Side-chain swaps in a minibinder against Rickettsia prowazekii RP549

The starting design was a 90-residue minibinder whose three helices lay against a largely helical face of RP549, an uncharacterized protein from Rickettsia prowazekii.

Target sequence: MKEKNILFFFSFLINYLDNLSKNFCFRDYISFELNLLAETGYKLDLTKCCVSHVTTDLTYVSPKSARALSYKVGKPYRDKLLILPKFLLAKDSEITLEEKKQALTLTNYFFNRYLFHNNRQVKAREEFIEYITNI

Starting binder sequence: MKKLLKELAEIMKKMLEAEEPLEPKEYRKELLKIFEIAFKIGKILVKLKELSKTDEYYRKVYKEAKKEVKEFMKEIEKLIKKKKKKLKKQ

Co-folded model of the target and the binder:
């Protein structure tokens, strides 16, 4: 186990608490979870479609590769893909309830796969997410 | 809130000051404890912020909670800096 990883985890946890003690924002929370995944080696690549390389109309995320797919490329496989919530692509957009659910589905998948090994879940995270989704 | 922050700080300090790396199983166990406590604190903070919007009592409680988080952050940042310095000497 590498001590450098512990320093990154602790720094990110401090930032989580700092952000919440100032101004809570759902976008900031999702960014926190995505950054934590990135620092642990599981960075989602949402900049372009991983098949066609287009940068527009990014609609899905492959659970296998953690990379974005355009609507055209991903539509035939949509039952096997995660939804890329639009607010992640446009900074100052309003966030709908459906987009909140899409974002949490996305981060839950990768958290459970990579950070919460052995199907273990952090109950307090589930309670936190439930609370912030319903306010 | 103060109790949870103290517990979190104690675990983080123990892991940062350890002379030897924890075994992988024990490391994961301690990290999960840290996430549990951090998310509990996070829920309290969001809840207090929401309540403080319409209630002066909770505005005061929220202000104190933010102060406690700041003190916790300063303590942990010092330990992280100390650990980084120690690792550079190796």
């Amino acid at each position: 186990m590498k001590e450098k990883n512990i320093l990154f985890f602790f720094s990110f946890l401090i930032n989580y608490l700092d952000n919440l003690s100032k101004n809570f924002c759902f976008r900031d929370y999702i960014s926190f979870e995505l950054n934590l995944l990135a620092e642990t080696g599981y960075k989602l690549d949402l900049t372009k479609c991983c098949v066609s390389h287009v940068t527009t109309d990014l609609t899905y995320v492959s659970p296998k590769s953690a990379r974005a797919l355009s609507y055209k490329v991903g539509k035939p496989y949509r039952d096997k893909l995660l939804i890329l919530p639009k607010f992640l692509l446009a900074k100052d957009s309003e966030i709908t309830l459906e987009e909140k659910k899409q974002a949490l589905t996305l981060t839950n998948y990768f958290f459970n796969r990579y950070l919460f090994h052995n199907n273990r879940q952090v109950k307090a995270r589930e309670e936190f997410i439930e609370y912030i989704t319903n306010i | 809130m103060k109790k949870l922050l103290k517990e979190l700080a104690e675990i983080m300090k123990k892991m940062l000051e350890a002379e030897e790396p924890l075994e992988p199983k024990e490391y994961r166990k301690e990290l999960l404890k840290i996430f549990e406590i951090a998310f509990k604190i996070g829920k309290i903070l969001v809840k207090l912020k929401e309540l403080s919007k319409t209630d002066e009592y909770y505005r005061k409680v929220y202000k104190e909670a933010k102060k406690e988080v700041k003190e916790f952050m300063k303590e942990i940042e010092k330990l992280i800096k100390k650990k980084k310095k120690k690792l550079k000497k190796q």

Binder helix 1 rested on target I6 and F10. Helix 2 crossed the site, placing F35 against target L36 and V122, and F39 against target Y29 and F128. Helix 3 followed the target from E3 to S21. All structures and binding effects described here were computed and would need experimental confirmation.

Each round applied swaps to the parent sequence, the best design up to that point. Residues belong to the binder unless labelled as the target's.

Round 1. With K40N and I76V applied, binding was predicted to weaken. Position 40 in helix 2 still only grazed target A124, and position 76 in helix 3 still met target I14. The smaller valine may have covered that hydrophobic residue less well, but these contacts gave no clear explanation.

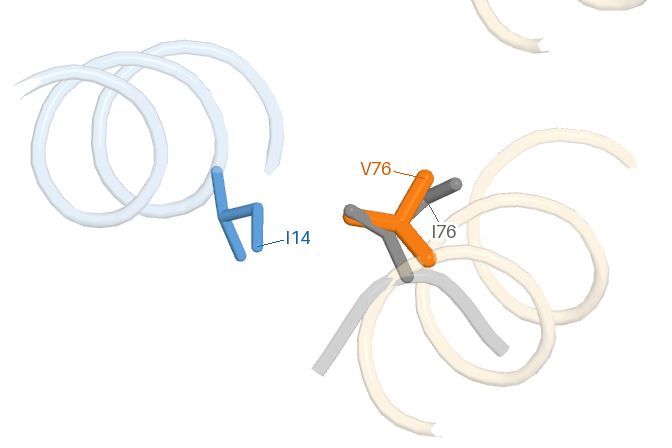
I76V beside target I14, with the old side chain in gray, the new one in orange and the target in blue. Throughout, dashed lines are the polar contacts of just the one model drawn; the text goes by what most predictions agree on, which may be fewer bonds.

Round 2. L45F and K47Y in helix 2 left predicted binding about the same. Position 45 shifted from target L20 to S21, while tyrosine lay against target Y131 as lysine had. Neither ring increased its position's reach across the target, and the parent sequence was kept.

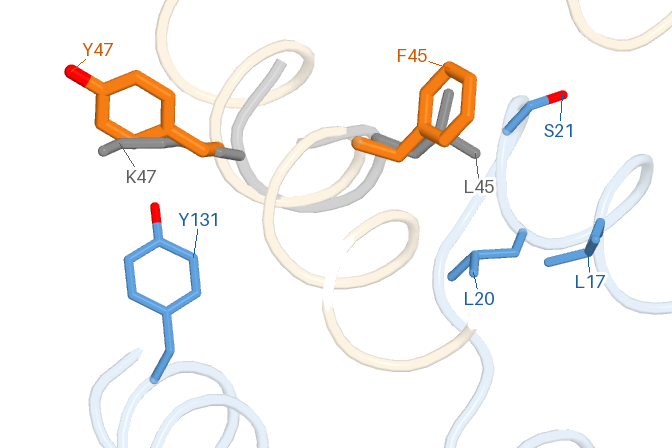
L45F and K47Y with target L17, L20, S21 and Y131.

Round 3. G42L with K47L was computed to disfavor complex formation. G42 in helix 2 had skirted target Y16, L17, L20 and F128; leucine pressed against these and target F32, while L47 stayed on target Y131. Nearby, F39 lost target Y16 and I41 lost target L17, suggesting that the added bulk displaced existing packing.

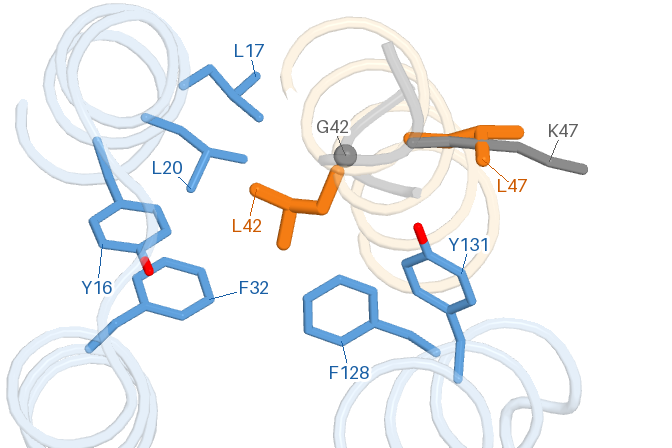
G42L and K47L with target Y16, L17, L20, F32, F128 and Y131.

Round 4. The F35H, E36K and M73E variant showed essentially unchanged binding in the model. H35 kept target L36 and traded its other partners for target F32 and F111. K36 lost the glutamate's hydrogen bonds to the backbone of target K123 and A124, and E73 in helix 3 brought a like charge near target D18. The contacts did not explain this tolerance, and the swaps were not retained.

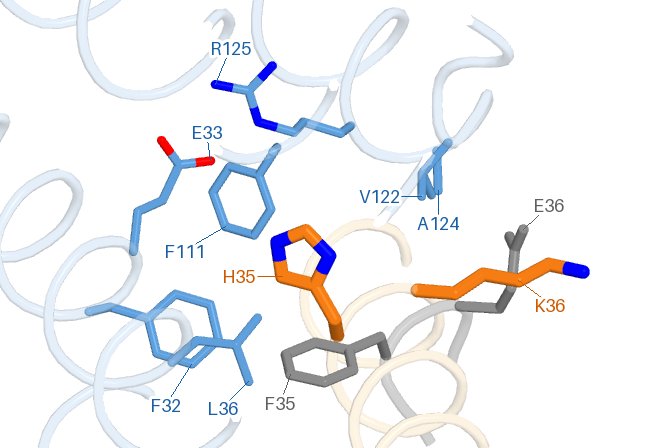
F35H and E36K with target F32, L36, F111, V122 and A124.

Round 5. When E36M and G42L were applied, the association was expected to weaken. Methionine met target Q121 but could not replace the glutamate's hydrogen bonds to the target backbone. L42 again lodged among target Y16, L17, L20 and F128. Its presence in both this round and round 3 hinted at limited room there, although it was never tested alone.

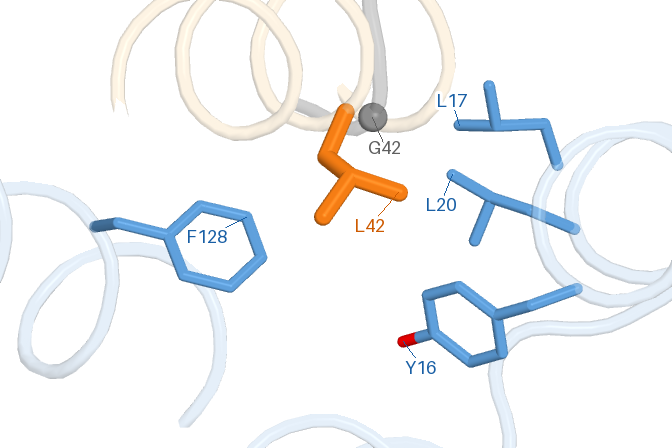
G42L among target Y16, L17, L20 and F128.

Round 6. Y58F and E77K in helix 3 left modelled binding largely untouched. Position 58 had no lasting target contact with either ring. K77 leaned on target I14, which glutamate had only brushed, while I80 lost target L7. The starting design remained the parent sequence.

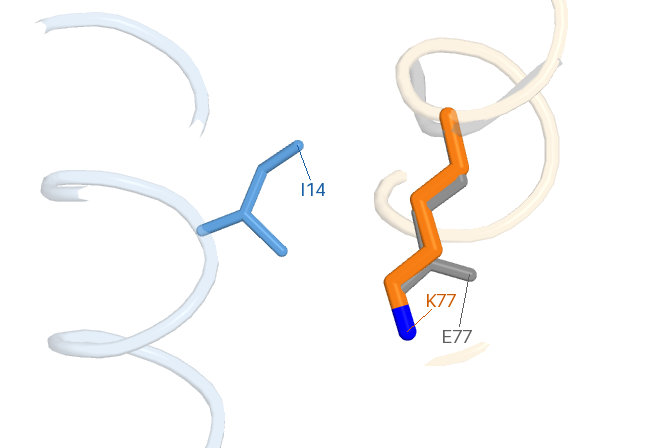
E77K beside target I14.

Round 7. I80M with K83Y was predicted to favor complex formation, and both entered the parent sequence. In helix 3, M80 kept target L7 and F10 and also reached target S11. Y83 gave up the lysine's salt bridge to target E3 and lay on target I6 and L7. A flexible methionine and a broad ring may have covered this mostly nonpolar stretch better, but their contributions were not separated.

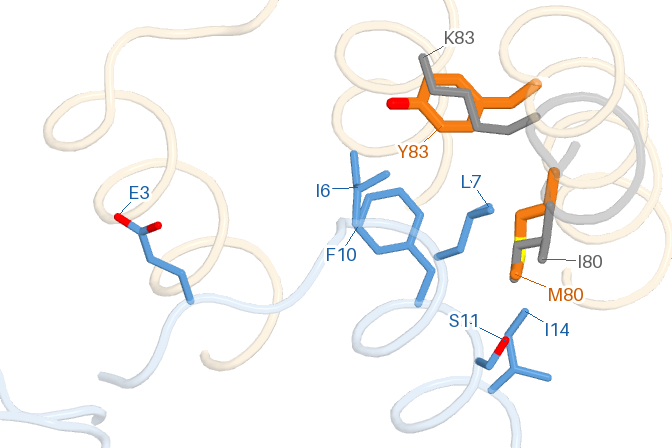
I80M and K83Y with target E3, I6, L7, F10 and S11.

Round 8. The Y27D, F35Q and K40L variant showed greatly reduced computed binding. D27 formed a salt bridge with target K2 but lost target I6 and a hydrogen bond to the backbone of target K4. Q35 gained target F111 while releasing target F9, L13 and V122, and L40 settled on target A124. Removing two aromatic rings from helix 2 plausibly cost more than the new contacts returned.

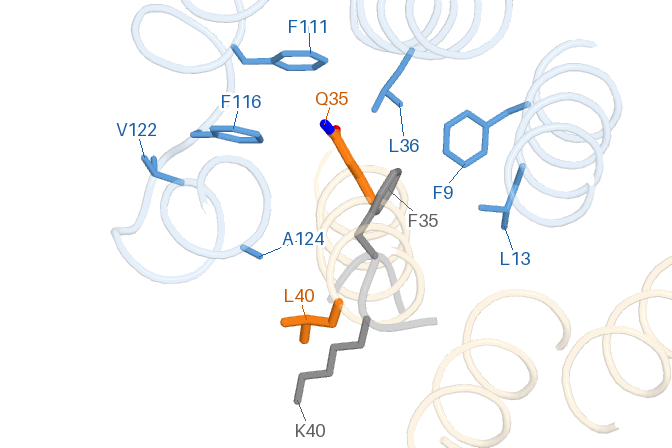
F35Q and K40L with target F9, L13, L36, F111, F116, V122 and A124.

Round 9. With L31F, K40L and E50W applied to helix 2, binding was predicted to weaken. F31 kept target F9 and exchanged target M1 for I6, L40 met target A124, and W50 added target Y131 to its contact with target I135. Meanwhile M15 and L16 both lost target I6, so the new ring at 31 may have competed with helix 1.

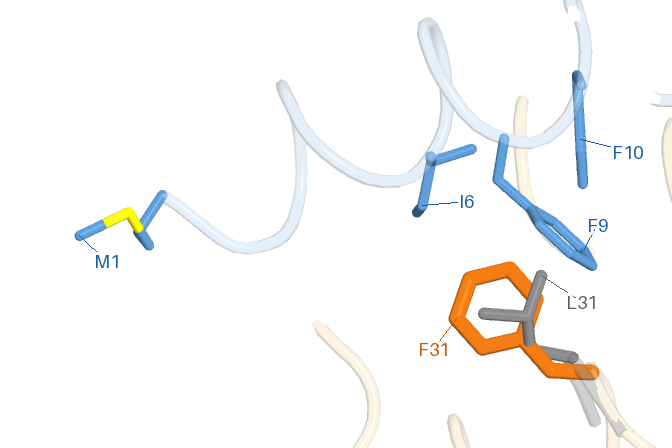
L31F with target M1, I6, F9 and F10.

Round 10. K43Y and E50R severely compromised modelled binding. Y43 in helix 2 touched target E127, F128 and Y131, as lysine had, while R50 kept target I135 and hydrogen-bonded to target Y131. Elsewhere, I34 lost target L13 and F35 lost target F9, but the contacts at the swapped positions did not account for so large a decline.

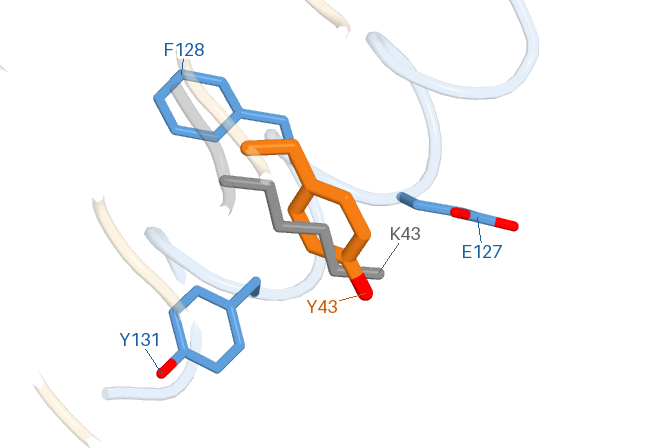
K43Y beside target E127, F128 and Y131.

Round 11. F39N with K47D was computed to favor complex formation slightly, and both were carried forward. N39 lost the ring's contacts with target Y16 and V122, stayed against target A124, R125 and F128, and hydrogen-bonded to target Y29. D47 replaced packing against target Y131 with a hydrogen bond. These short polar side chains may have suited the two tyrosines' hydroxyl groups.

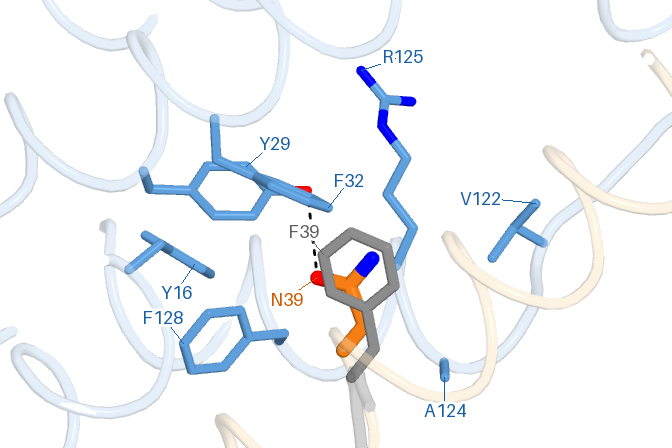
F39N with target Y16, Y29, V122, A124, R125 and F128.

Round 12. The K43Y, Y57K and K66Q variant showed slightly improved predicted binding and became the parent sequence. K43 had by then rested only on target F128, whereas tyrosine also covered target E127 and Y131. In helix 3, Q66 turned a packing contact with target S21 into a hydrogen bond to its backbone, and position 57 stayed off the interface. The contrast with round 10 suggested that E50R or the surrounding sequence had mattered there.

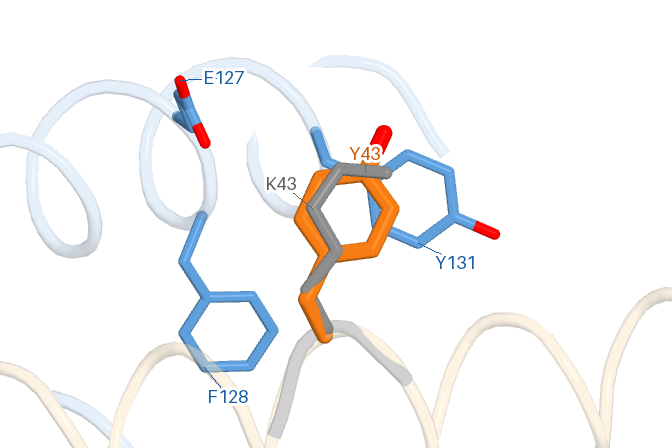
K43Y with target E127, F128 and Y131.

Round 13. When I34F, V46D and D47Y were applied, binding was expected to weaken. F34 reached target F9, L13, F32 and L36, whereas isoleucine had made only glancing contact. D46 hydrogen-bonded to target Y131 but lost the valine's contacts with target F24 and F128, and position 47 now bonded to target Y131 through its backbone. Placing a charge in the aromatic patch around 46 may have outweighed the added packing.

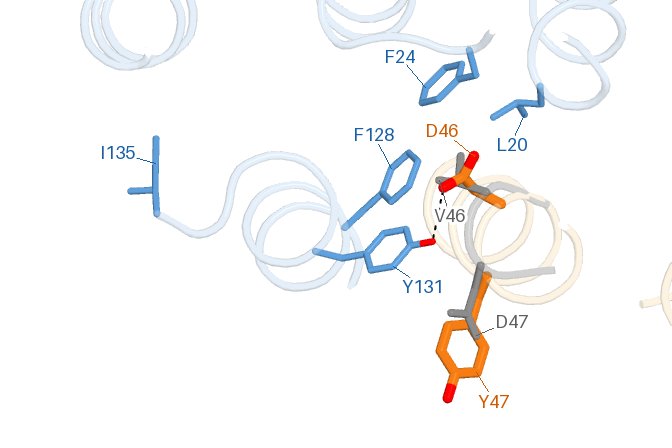
V46D and D47Y with target L20, F24, F128, Y131 and I135.

Round 14. M12L, F35Y and E50I slightly compromised computed binding. L12 in helix 1 kept target F10 and L13, and position 50 remained at the fringe near target Y131. Y35 retained most of the phenylalanine's partners and hydrogen-bonded to target Y29, E33 and R125, but E36 lost its bond to the backbone of target K123. Burying a hydroxyl may have cost as much as its new bonds supplied.

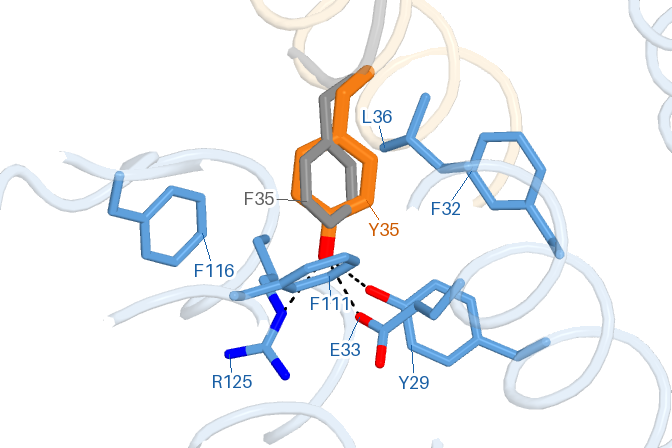
F35Y with target Y29, F32, E33, L36, F111, F116 and R125.

Round 15. Y43K, D47N and M80I were predicted to leave complex formation about the same, and were not adopted. K43 only skimmed the tyrosine's former partners, N47 preserved the hydrogen bond to target Y131, and I80 touched target L7, F10 and S11 as methionine had. This suggested that Y43, M80 and the charge at 47 were not essential, although opposing effects could have cancelled.

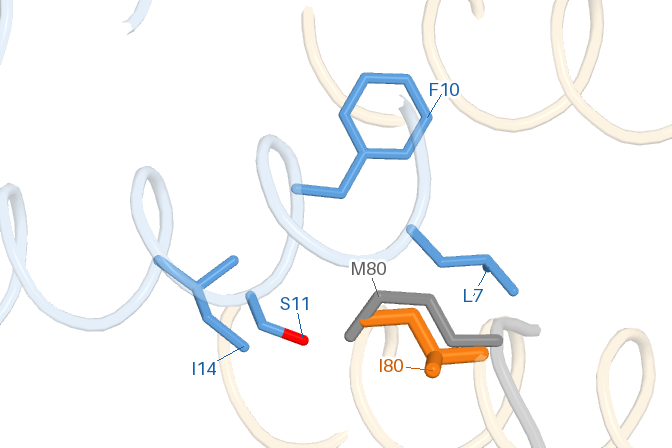
M80I with target L7, F10, S11 and I14.

The best design was that of round 12, carrying F39N, K43Y, K47D, Y57K, K66Q, I80M and K83Y. Its predicted binding was far better than that of the starting design, and its interface was modelled with confidence.

Final binder sequence: MKKLLKELAEIMKKMLEAEEPLEPKEYRKELLKIFEIANKIGYILVDLKELSKTDEKYRKVYKEAQKEVKEFMKEIEKLMKKYKKKLKKQ

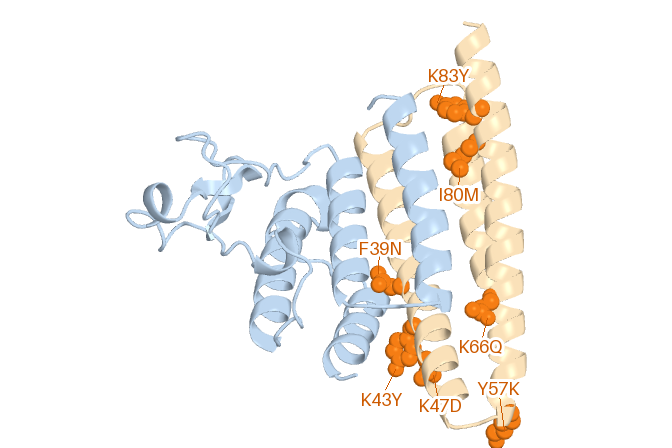
The final complex, with the target in pale blue, the binder in pale orange and side chains that differ from the start as orange spheres.

Overall, the predictions favored broad hydrophobic packing supplemented by hydrogen bonds, although no swap was tested alone. Nonpolar or aromatic side chains at 12, 15, 76, 80 and 83 covered target I6, L7, F10 and I14. F35 sat among target F32, L36, F111 and F116, and V46 met target F24 and F128. Polar side chains appeared to suit 39, 47 and 66, facing target Y29, Y131 and the S21 backbone, respectively. The predictions disfavored combinations that put leucine at 42, put a charge at 46, removed the rings at both 27 and 35, or replaced K40 or E50.